Designing an antibody against ribosome recycling factor

The target is ribosome recycling factor from Mycoplasmatota: MELNAYLMELQELVNKAILGYEAQLTKVVIGRANPNLINKIKINYYDSILSLDEIASISVASPLQLLVKPYDMSVTKTIEKAIMDYKLNVTIANEGHQIRITYPQMTTEKRGEMVKQLNLITEQARVTVRQARQEINKKIKANKELSEDLQKHYLDAIQEEIDKSIKKIQEIADEKEKDLLTI

The starting antibody Fv, with its heavy and light chains each numbered sequentially: VH: EVQLVESGGGLVQPGGSLRLSCAASGFTADVYYAHWVRQAPGKGLEWVASILVKYGVTSYADSVKGRFTISADTSKNTAYLQMNSLRAEDTAVYYCAREVFPLNPNDPDNSGGAFPYWGQGTLVTVSS VL: DIQMTQSPSSLSASVGDRVTITCRASQSISGGLAWYQQKPGKAPKLLIYSASSLQSGVPSRFSGSRSGTDFTLTISSLQPEDFATYYCQQRYSPPLTFGQGTKVEIK

Predicted structure:
């Protein structure tokens, strides 16, 4: 098995870890209004399952407010219920022709609680990436077709990719921490 | 024990400039807010500016926006307030304060929230 | 901007009295309110954070409570060292506004 095959297997494991990490961040930590928080909510539209952005216009009215304007006003209450059932920590107001979603402003104490959650989730992601390194390194060390020099080269290449992945996780975490703590 | 010490106050003519410093000792957090709060003689407390130190994100009271700049030097554990175009109404005692996270009482950096750490203040007098 | 209306602006009390000070926010600030004590010539001292949480080292005679946008600081039995000016502060959003203060004086 050549280096590129080991790198491809590593990249699959790391991509899965990062996607899982980003998903946890969007569900646990809510800082500002963003259409991407709601645009994929599934709506039962006349026996078809559609995403919210297929049946409504979603816009940012302010840093803490989204507006949802259904193209078909007959499903406004259905959309309202689906957003409510998504269990975001928001206030939902049906204004007749549109739905207004208001995010709560957070106290600085609450922001601190969210940073603790961010740090826990971030460390779990780093652990998962380090476990992927261990798995691939074990396979490289068990490959008897590799000389000692080539084995060392492969292990170094794996470590370089892990370092990039840890740096990316740290960059994602720092951006989220900045968003949470910006008042 | 955390201590904050302000310096750089004094007498200055209107239109002049001063730079205030707030040096911290015993303070180890790397993510925190530094704040400046002022109190005119015989008056109440007025928030002036804040910086989220790690990320350099600042905010200012409208009364000082465009004239004052808050900054920090993490290597010196010091926050600064650069005050330009000073006016008579800027005459006050200037306090520095720091706010840390998290609020857990078992955390050695737990401040409880709000502004638990204050300096003793430095007087700025703007007079012709 | 969030206005913090503090009342009364001053009060006279005797040692041993129960003292209450109120602070009303012009809008919801959740529980993001702090209480400070300030003695003449000294920096403010944090008493209460998060509306009702007692800061470490603060005597238990101090307490805070919240009802909607109304916040109360209570001193259950006033001591000689409690004669000072008290400020509330909202910490929800900039500007991080203070109340105008309540001076507690000897009757």
């Amino acid at each position: 098995m050549e280096l590129n095959a080991y790198l491809m297997e590593l990249q699959e494991l790391v991509n899965k870890a990062i996607l899982g990490y980003e998903a946890q961040l969007t569900k646990v930590v809510i800082g500002r209004a963003n259409p991407n928080l709601i645009n994929k909510i599934k709506i039962n539209y006349y026996d078809s399952i559609l995403s919210l952005d297929e049946i409504a216009s979603i816009s940012v009215a302010s840093p803490l407010q989204l507006l949802v304007k259904p193209y078909d006003m007959s499903v406004t209450k259905t959309i309202e219920k689906a957003i409510m059932d998504y269990k975001l920590n928001v206030t939902i107001a049906n204004e007749g022709h549109q739905i207004r979603i208001t995010y709560p402003q957070m106290t600085t104490e609450k922001r601190g609680e969210m940073v603790k959650q961010l740090n826990l989730i971030t460390e779990q992601a780093r652990v998962t990436v380090r476990q992927a390194r261990q798995e691939i390194n074990k396979k490289i060390k068990a490959n008897k077709e590799l000389s000692e020099d080539l084995q060392k080269h492969y292990l170094d290449a794996i470590q370089e990719e892990i370092d990039k992945s840890i740096k990316k996780i740290q960059e994602i975490a720092d951006e989220k921490e900045k968003d949470l703590l910006t008042i | 024990e955390v201590q904050l010490v302000e310096s750089g106050g004094g007498l200055v003519q209107p239109g002049g400039s001063l730079r205030l410093s707030c040096a911290a000792s015993g303070f180890t957090a790397d993510v925190y807010y530094a704040h400046w709060v002022r109190q005119a003689p015989g008056k109440g407390l007025e928030w002036v500016a804040s910086i989220l130190v790690k990320y350099g994100v600042t905010s200012y009271a409208d009364s000082v926006k465009g004239r004052f700049t808050i900054s920090a030097d993490t290597s010196k554990n010091t926050a600064y307030l650069q005050m330009n175009s000073l006016r008579a109404e800027d005459t006050a005692v200037y306090y520095c304060a720091r706010e840390v996270f998290p609020l857990n009482p078992n955390d050695p950096d737990n401040s409880g929230g709000a502004f638990p750490y204050w300096g003793q203040g430095t007087l700025v007098t703007v007079s012709s | 901007d969030i206005q913090m209306t503090q009342s009364p602006s001053s009060l006279s009390a005797s040692v041993g009295d129960r003292v209450t000070i109120t602070c009303r926010a012009s809008q919801s600030i959740s529980g993001g309110l702090a209480w400070y004590q300030q003695k003449p010539g000294k920096a403010p001292k944090l008493l209460i954070y998060s509306a009702s949480s007692l800061q470490s080292g603060v005597p238990s005679r101090f307490s805070g409570s919240r009802s909607g946008t109304d916040f109360t600081l209570t001193i259950s039995s006033l001591q000689p060292e409690d004669f000072a000016t008290y400020y509330c502060q909202q910490r929800y959003s900039p500007p991080l506004t203070f109340g105008q203060g309540t001076k507690v004086e000897i009757k």

All structures and binding outcomes here are computational estimates, and none has been measured.

1. Problem: What does heavy Y55K, in CDR-H2, do to the starting antibody? Solution: Predicted binding is greatly reduced. Heavy Y55 lies against target D174, E177 and K178 on a helix, hydrogen bonding to the D174 backbone and to E177. With lysine, no reliable bound structure emerges. A positive charge might seem suited to two acidic neighbours, but the result suggests that it cannot substitute for a flat, polar ring. The starting antibody remains the parent sequence, the best so far and the basis of the next variant.

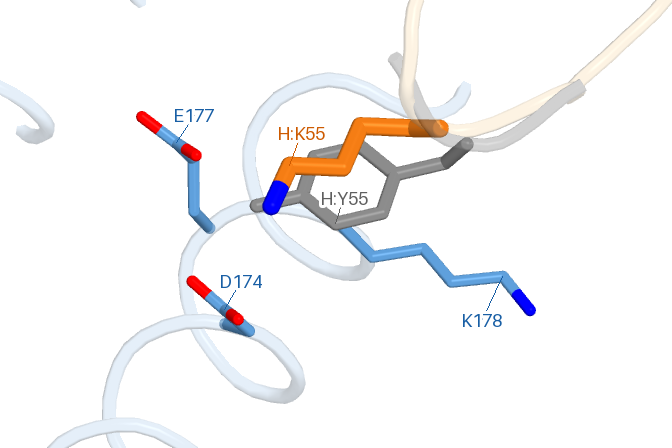
Heavy Y55K is laid onto the earlier pose beside target D174, E177 and K178, with the old side chain gray, the new one orange and target residues blue. Dashes in these pictures mark polar contacts in a single prediction; a bond that most other predictions lack is treated as absent in the text.

2. Problem: How does heavy E99V, at the base of CDR-H3, affect the parent sequence? Solution: The variant is expected to be a stronger binder. Glutamate and valine both merely graze target T108, but the pose shifts and the loop gains contacts along that helix: heavy F101 with target R111, heavy P102 with target E109, and heavy L103 with target G112. The benefit seems indirect, perhaps because removing a charge lets the loop settle closer. This variant becomes the parent sequence.

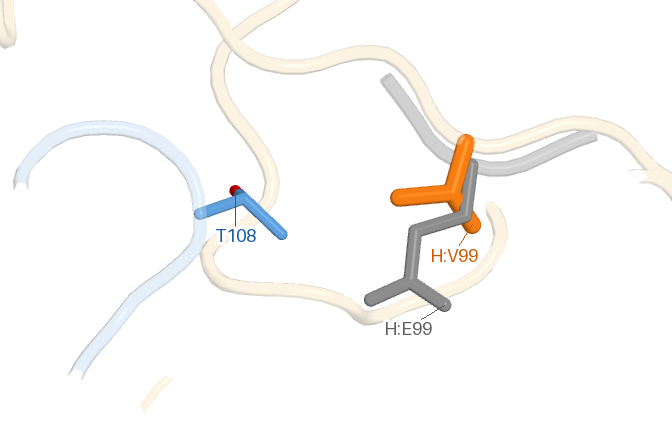
Heavy E99V is shown near target T108, with the old binder laid onto the new pose.

3. Problem: What follows from heavy Y55E/V57P/F101M, spanning CDR-H2 and CDR-H3? Solution: Predicted binding falls sharply, and the complex cannot be modelled with confidence. In the parent sequence, heavy Y55 and V57 both rest on target K178, while heavy F101 bridges target T108, R111 and L181. Glutamate brings negative charge toward target D174 and E177, proline constrains the backbone, and methionine gives up a broad ring. Any of these could be responsible, and none is kept.

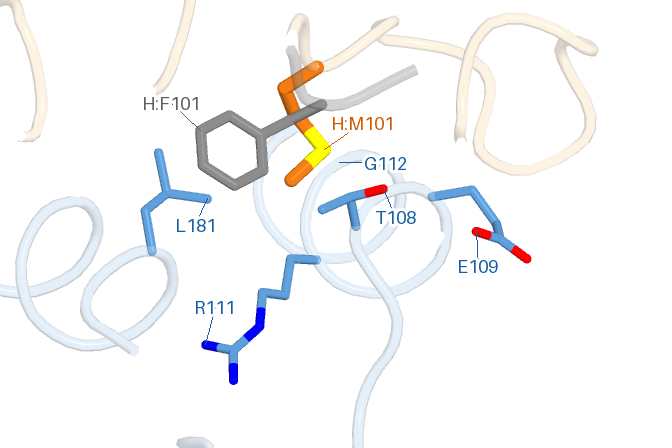
Heavy F101M is laid onto the earlier pose among target T108, E109, R111, G112 and L181.

4. Problem: What happens when heavy P102D in CDR-H3 joins light I29V/G32S in CDR-L1? Solution: A weaker binder is expected. Heavy P102 sits against target T108 and E109, whereas aspartate only brushes target G112. Light position 29 makes no stable contact either way, and light position 32 trades a faint touch on target Q105 for one on T107. The pose moves, and light Y92 leaves target L64. Repulsion between the aspartate and target E109 is plausible, though not isolated here. The parent sequence stays.

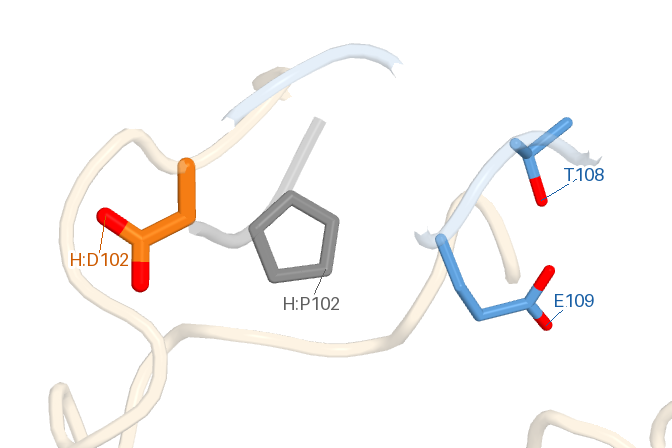
Heavy P102D is shown beside target T108 and E109.

5. Problem: What is the effect of light S30D, in CDR-L1? Solution: Predicted binding is reduced. The serine hardly reaches target Q105, and the aspartate does settle against target T107. As the pose shifts, however, heavy Y33 loses its hydrogen bond to the backbone of target I183, and heavy P102 and L103 part from target E109 and G112. One local gain apparently costs more elsewhere, so the serine stays.

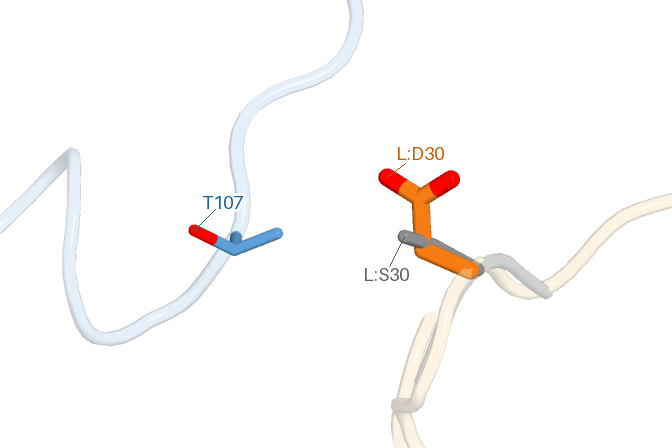
Light S30D is shown near target T107, with the old binder laid onto the new pose.

6. Problem: How does heavy P102W fare together with light G31D/L96T, in CDR-L1 and CDR-L3? Solution: This is expected to be a much weaker binder. Tryptophan holds no stable contact where heavy P102 met target T108 and E109. Threonine gives up the hydrophobic contact of light L96 with target I183, and light position 31 only skims the target, at T107 instead of Q105. In the shifted pose, heavy V31, F101 and L103 also lose target L181, R111 and G112, respectively. Disturbing two separate patches may explain the size of the drop. The variant is set aside.

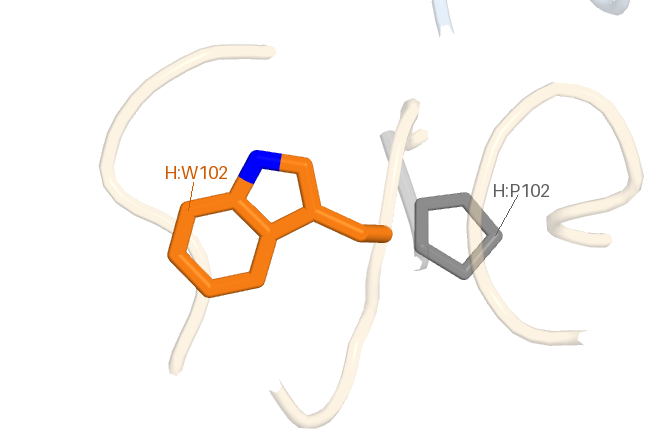
Heavy P102W is shown with the old binder laid onto the new pose, with no target residue close enough to draw.

7. Problem: What does heavy Y55K do now that the parent sequence carries heavy V99? Solution: Predicted binding is again greatly reduced. No dependable pose replaces the one in which tyrosine covers target D174, E177 and K178. The altered CDR-H3 does not compensate. Besides lacking a ring, lysine may be repelled by target K178 and the adjacent heavy K54. Tyrosine is retained.

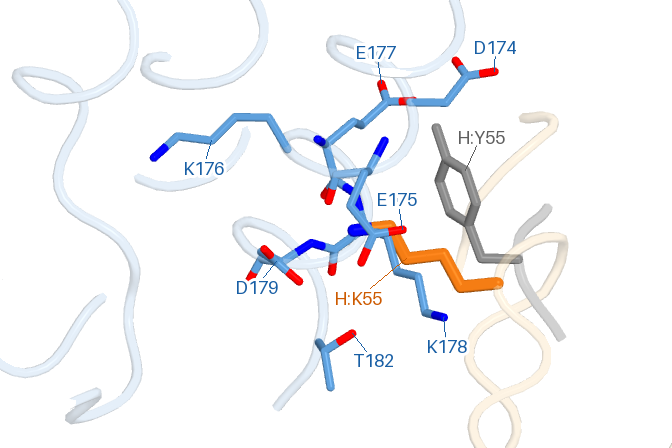
Heavy Y55K is laid onto the earlier pose beside the target stretch from D174 to D179 and T182.

8. Problem: What comes of heavy V57Y, in CDR-H2? Solution: A far weaker binder is expected. Heavy V57 nestles against target K178, and with tyrosine the antibody has no convincing placement. A compact branched side chain may suit the space beside the lysine better than a long aromatic one, although no clash can be established without a trustworthy structure. Valine stays.

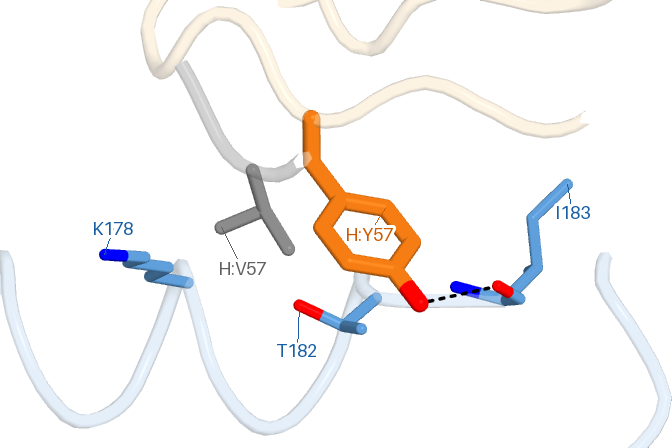
Heavy V57Y is shown near target K178, T182 and I183.

9. Problem: What results from heavy V31T/K54L/Y55F, across CDR-H1 and CDR-H2? Solution: Predicted binding drops steeply, leaving no credible bound arrangement. Heavy V31 contacts target L181, and threonine makes that hydrophobic position more polar. Leucine cannot form the salt bridges of heavy K54 with target D174 and E177. Phenylalanine keeps the ring of heavy Y55 but lacks its hydrogen-bonding hydroxyl. Together these results suggest that the acidic patch needs polar partners, without singling out one replacement. The parent sequence is unchanged.

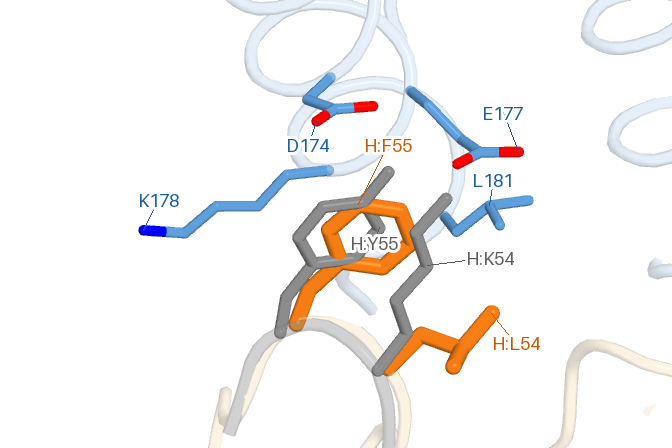
Heavy Y55F and K54L are laid onto the earlier pose beside target D174, E177, K178 and L181.

10. Problem: What do heavy L52M/V99D and light Y92G, in CDR-H2, CDR-H3 and CDR-L3, do together? Solution: The variant is expected to bind more weakly. Methionine keeps the contact of heavy L52 with target L181 and adds target K178. Light G92 makes a backbone hydrogen bond to target Q105 but gives up the tyrosine's packing on target L64. Heavy D99 loses valine's faint touch on target T108, the pose shifts, and heavy P102 and L103 leave target E109 and G112. Both contacts appeared when heavy E99 became valine, so restoring an acid may contribute. None of the replacements carries forward.

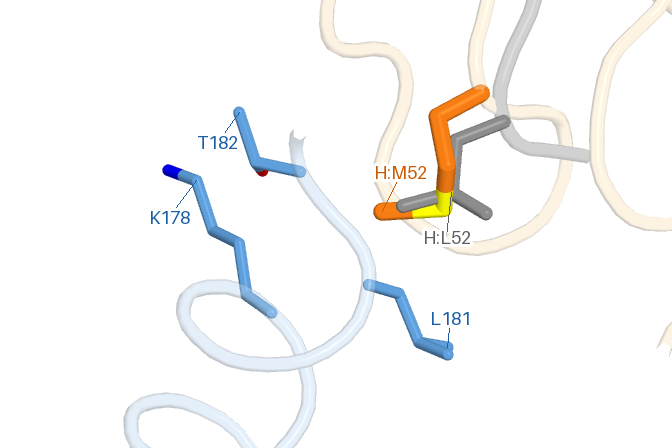
Heavy L52M is shown beside target K178, L181 and T182.

11. Problem: What happens with heavy Y55K/L103G/N110P, in CDR-H2 and CDR-H3? Solution: Predicted binding is much reduced, and the placement of the antibody becomes uncertain. Glycine removes the side chain that meets target G112, and proline replaces an asparagine that rests on target E109. Since heavy Y55K alone already has this effect, little can be learned about the other two replacements. The parent sequence stands.

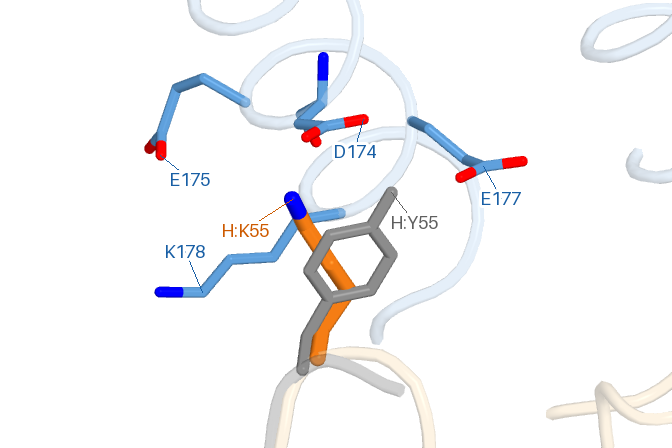
Heavy Y55K is laid onto the earlier pose near target D174, E175, E177 and K178.

12. Problem: How does heavy N110Y, in CDR-H3, compare with the parent sequence? Solution: It is expected to be a weaker binder. Asparagine lies against target E109, which the larger tyrosine scarcely reaches. The pose changes, separating heavy V31, P102 and L103 from target L181, E109 and G112, respectively. A small polar residue probably supports the fit of this loop better, and asparagine is kept.

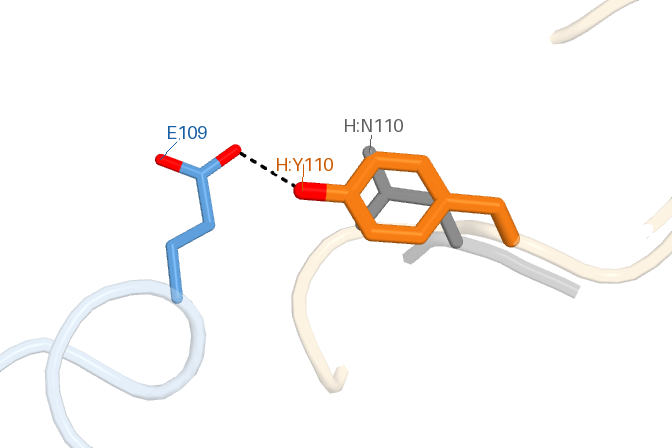
Heavy N110Y is shown near target E109, with the old binder laid onto the new pose.

13. Problem: What does heavy Y33K, in CDR-H1, bring about? Solution: Predicted binding is greatly reduced, with no well-defined complex. Heavy Y33 hydrogen bonds to the backbone of target L181 and I183 while lying against I183, the terminal residue. Lysine can donate hydrogen bonds, but probably cannot supply the rigid hydrophobic face that goes with them. Tyrosine stays.

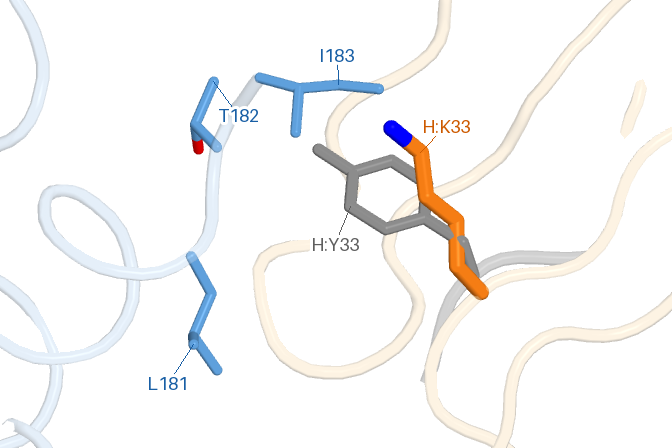
Heavy Y33K is laid onto the earlier pose beside target L181, T182 and I183.

14. Problem: What is the outcome of heavy Y55H/L103I/P108K, in CDR-H2 and CDR-H3? Solution: Predicted binding is improved. Histidine preserves the packing on target D174, E177 and K178 and the hydrogen bond to E177, though not the one to the D174 backbone. Heavy I103 keeps target G112 and also reaches V115. Heavy position 108 has no stable contact before or after. Elsewhere, light Q27 gains a hydrogen bond to target Q65, and light Y92 gains one to the backbone of target Y103. A polar ring and wider hydrophobic coverage may both help, but no replacement can be credited alone. All three are kept.

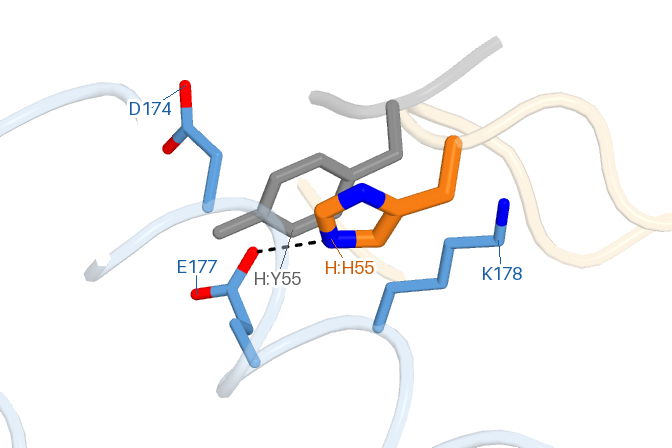
Heavy Y55H is shown beside target D174, E177 and K178.

The best design carries heavy Y55H/E99V/L103I/P108K. It is expected to be a much stronger binder than the start, with moderate confidence in its modelled interface.

Its sequence is: VH: EVQLVESGGGLVQPGGSLRLSCAASGFTADVYYAHWVRQAPGKGLEWVASILVKHGVTSYADSVKGRFTISADTSKNTAYLQMNSLRAEDTAVYYCARVVFPINPNDKDNSGGAFPYWGQGTLVTVSS VL: DIQMTQSPSSLSASVGDRVTITCRASQSISGGLAWYQQKPGKAPKLLIYSASSLQSGVPSRFSGSRSGTDFTLTISSLQPEDFATYYCQQRYSPPLTFGQGTKVEIK

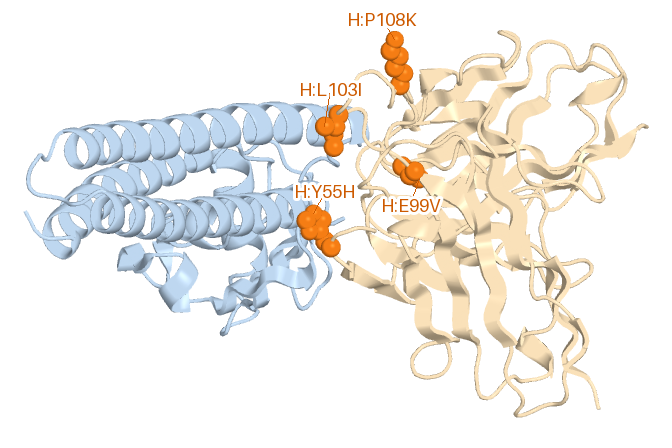
The final complex shows the target in pale blue and the binder in pale orange, with side chains that differ from the start as orange spheres.

Against target D174, E177 and K178, the predictions favor a hydrogen-bonding ring at heavy 55, either tyrosine or histidine, flanked by positive heavy K54 and compact heavy V57. Around target L181 and I183, they favor heavy Y33 for backbone hydrogen bonds, with hydrophobic support from heavy V31, L52 and F101 and light P94 and L96.

Along the target helix from T108 to V115, the preferred CDR-H3 has valine at its base, heavy F101, P102 and I103 for packing, and small polar heavy N110. Light Y92 adds an aromatic contact with target L64 and the stretch around Y103. The predictions argue against lysine at heavy 33 or 55, tyrosine at heavy 57 or 110, and an acid at heavy 99 or light 30, and more generally against gaining one contact at the cost of lifting CDR-H3 from its helix.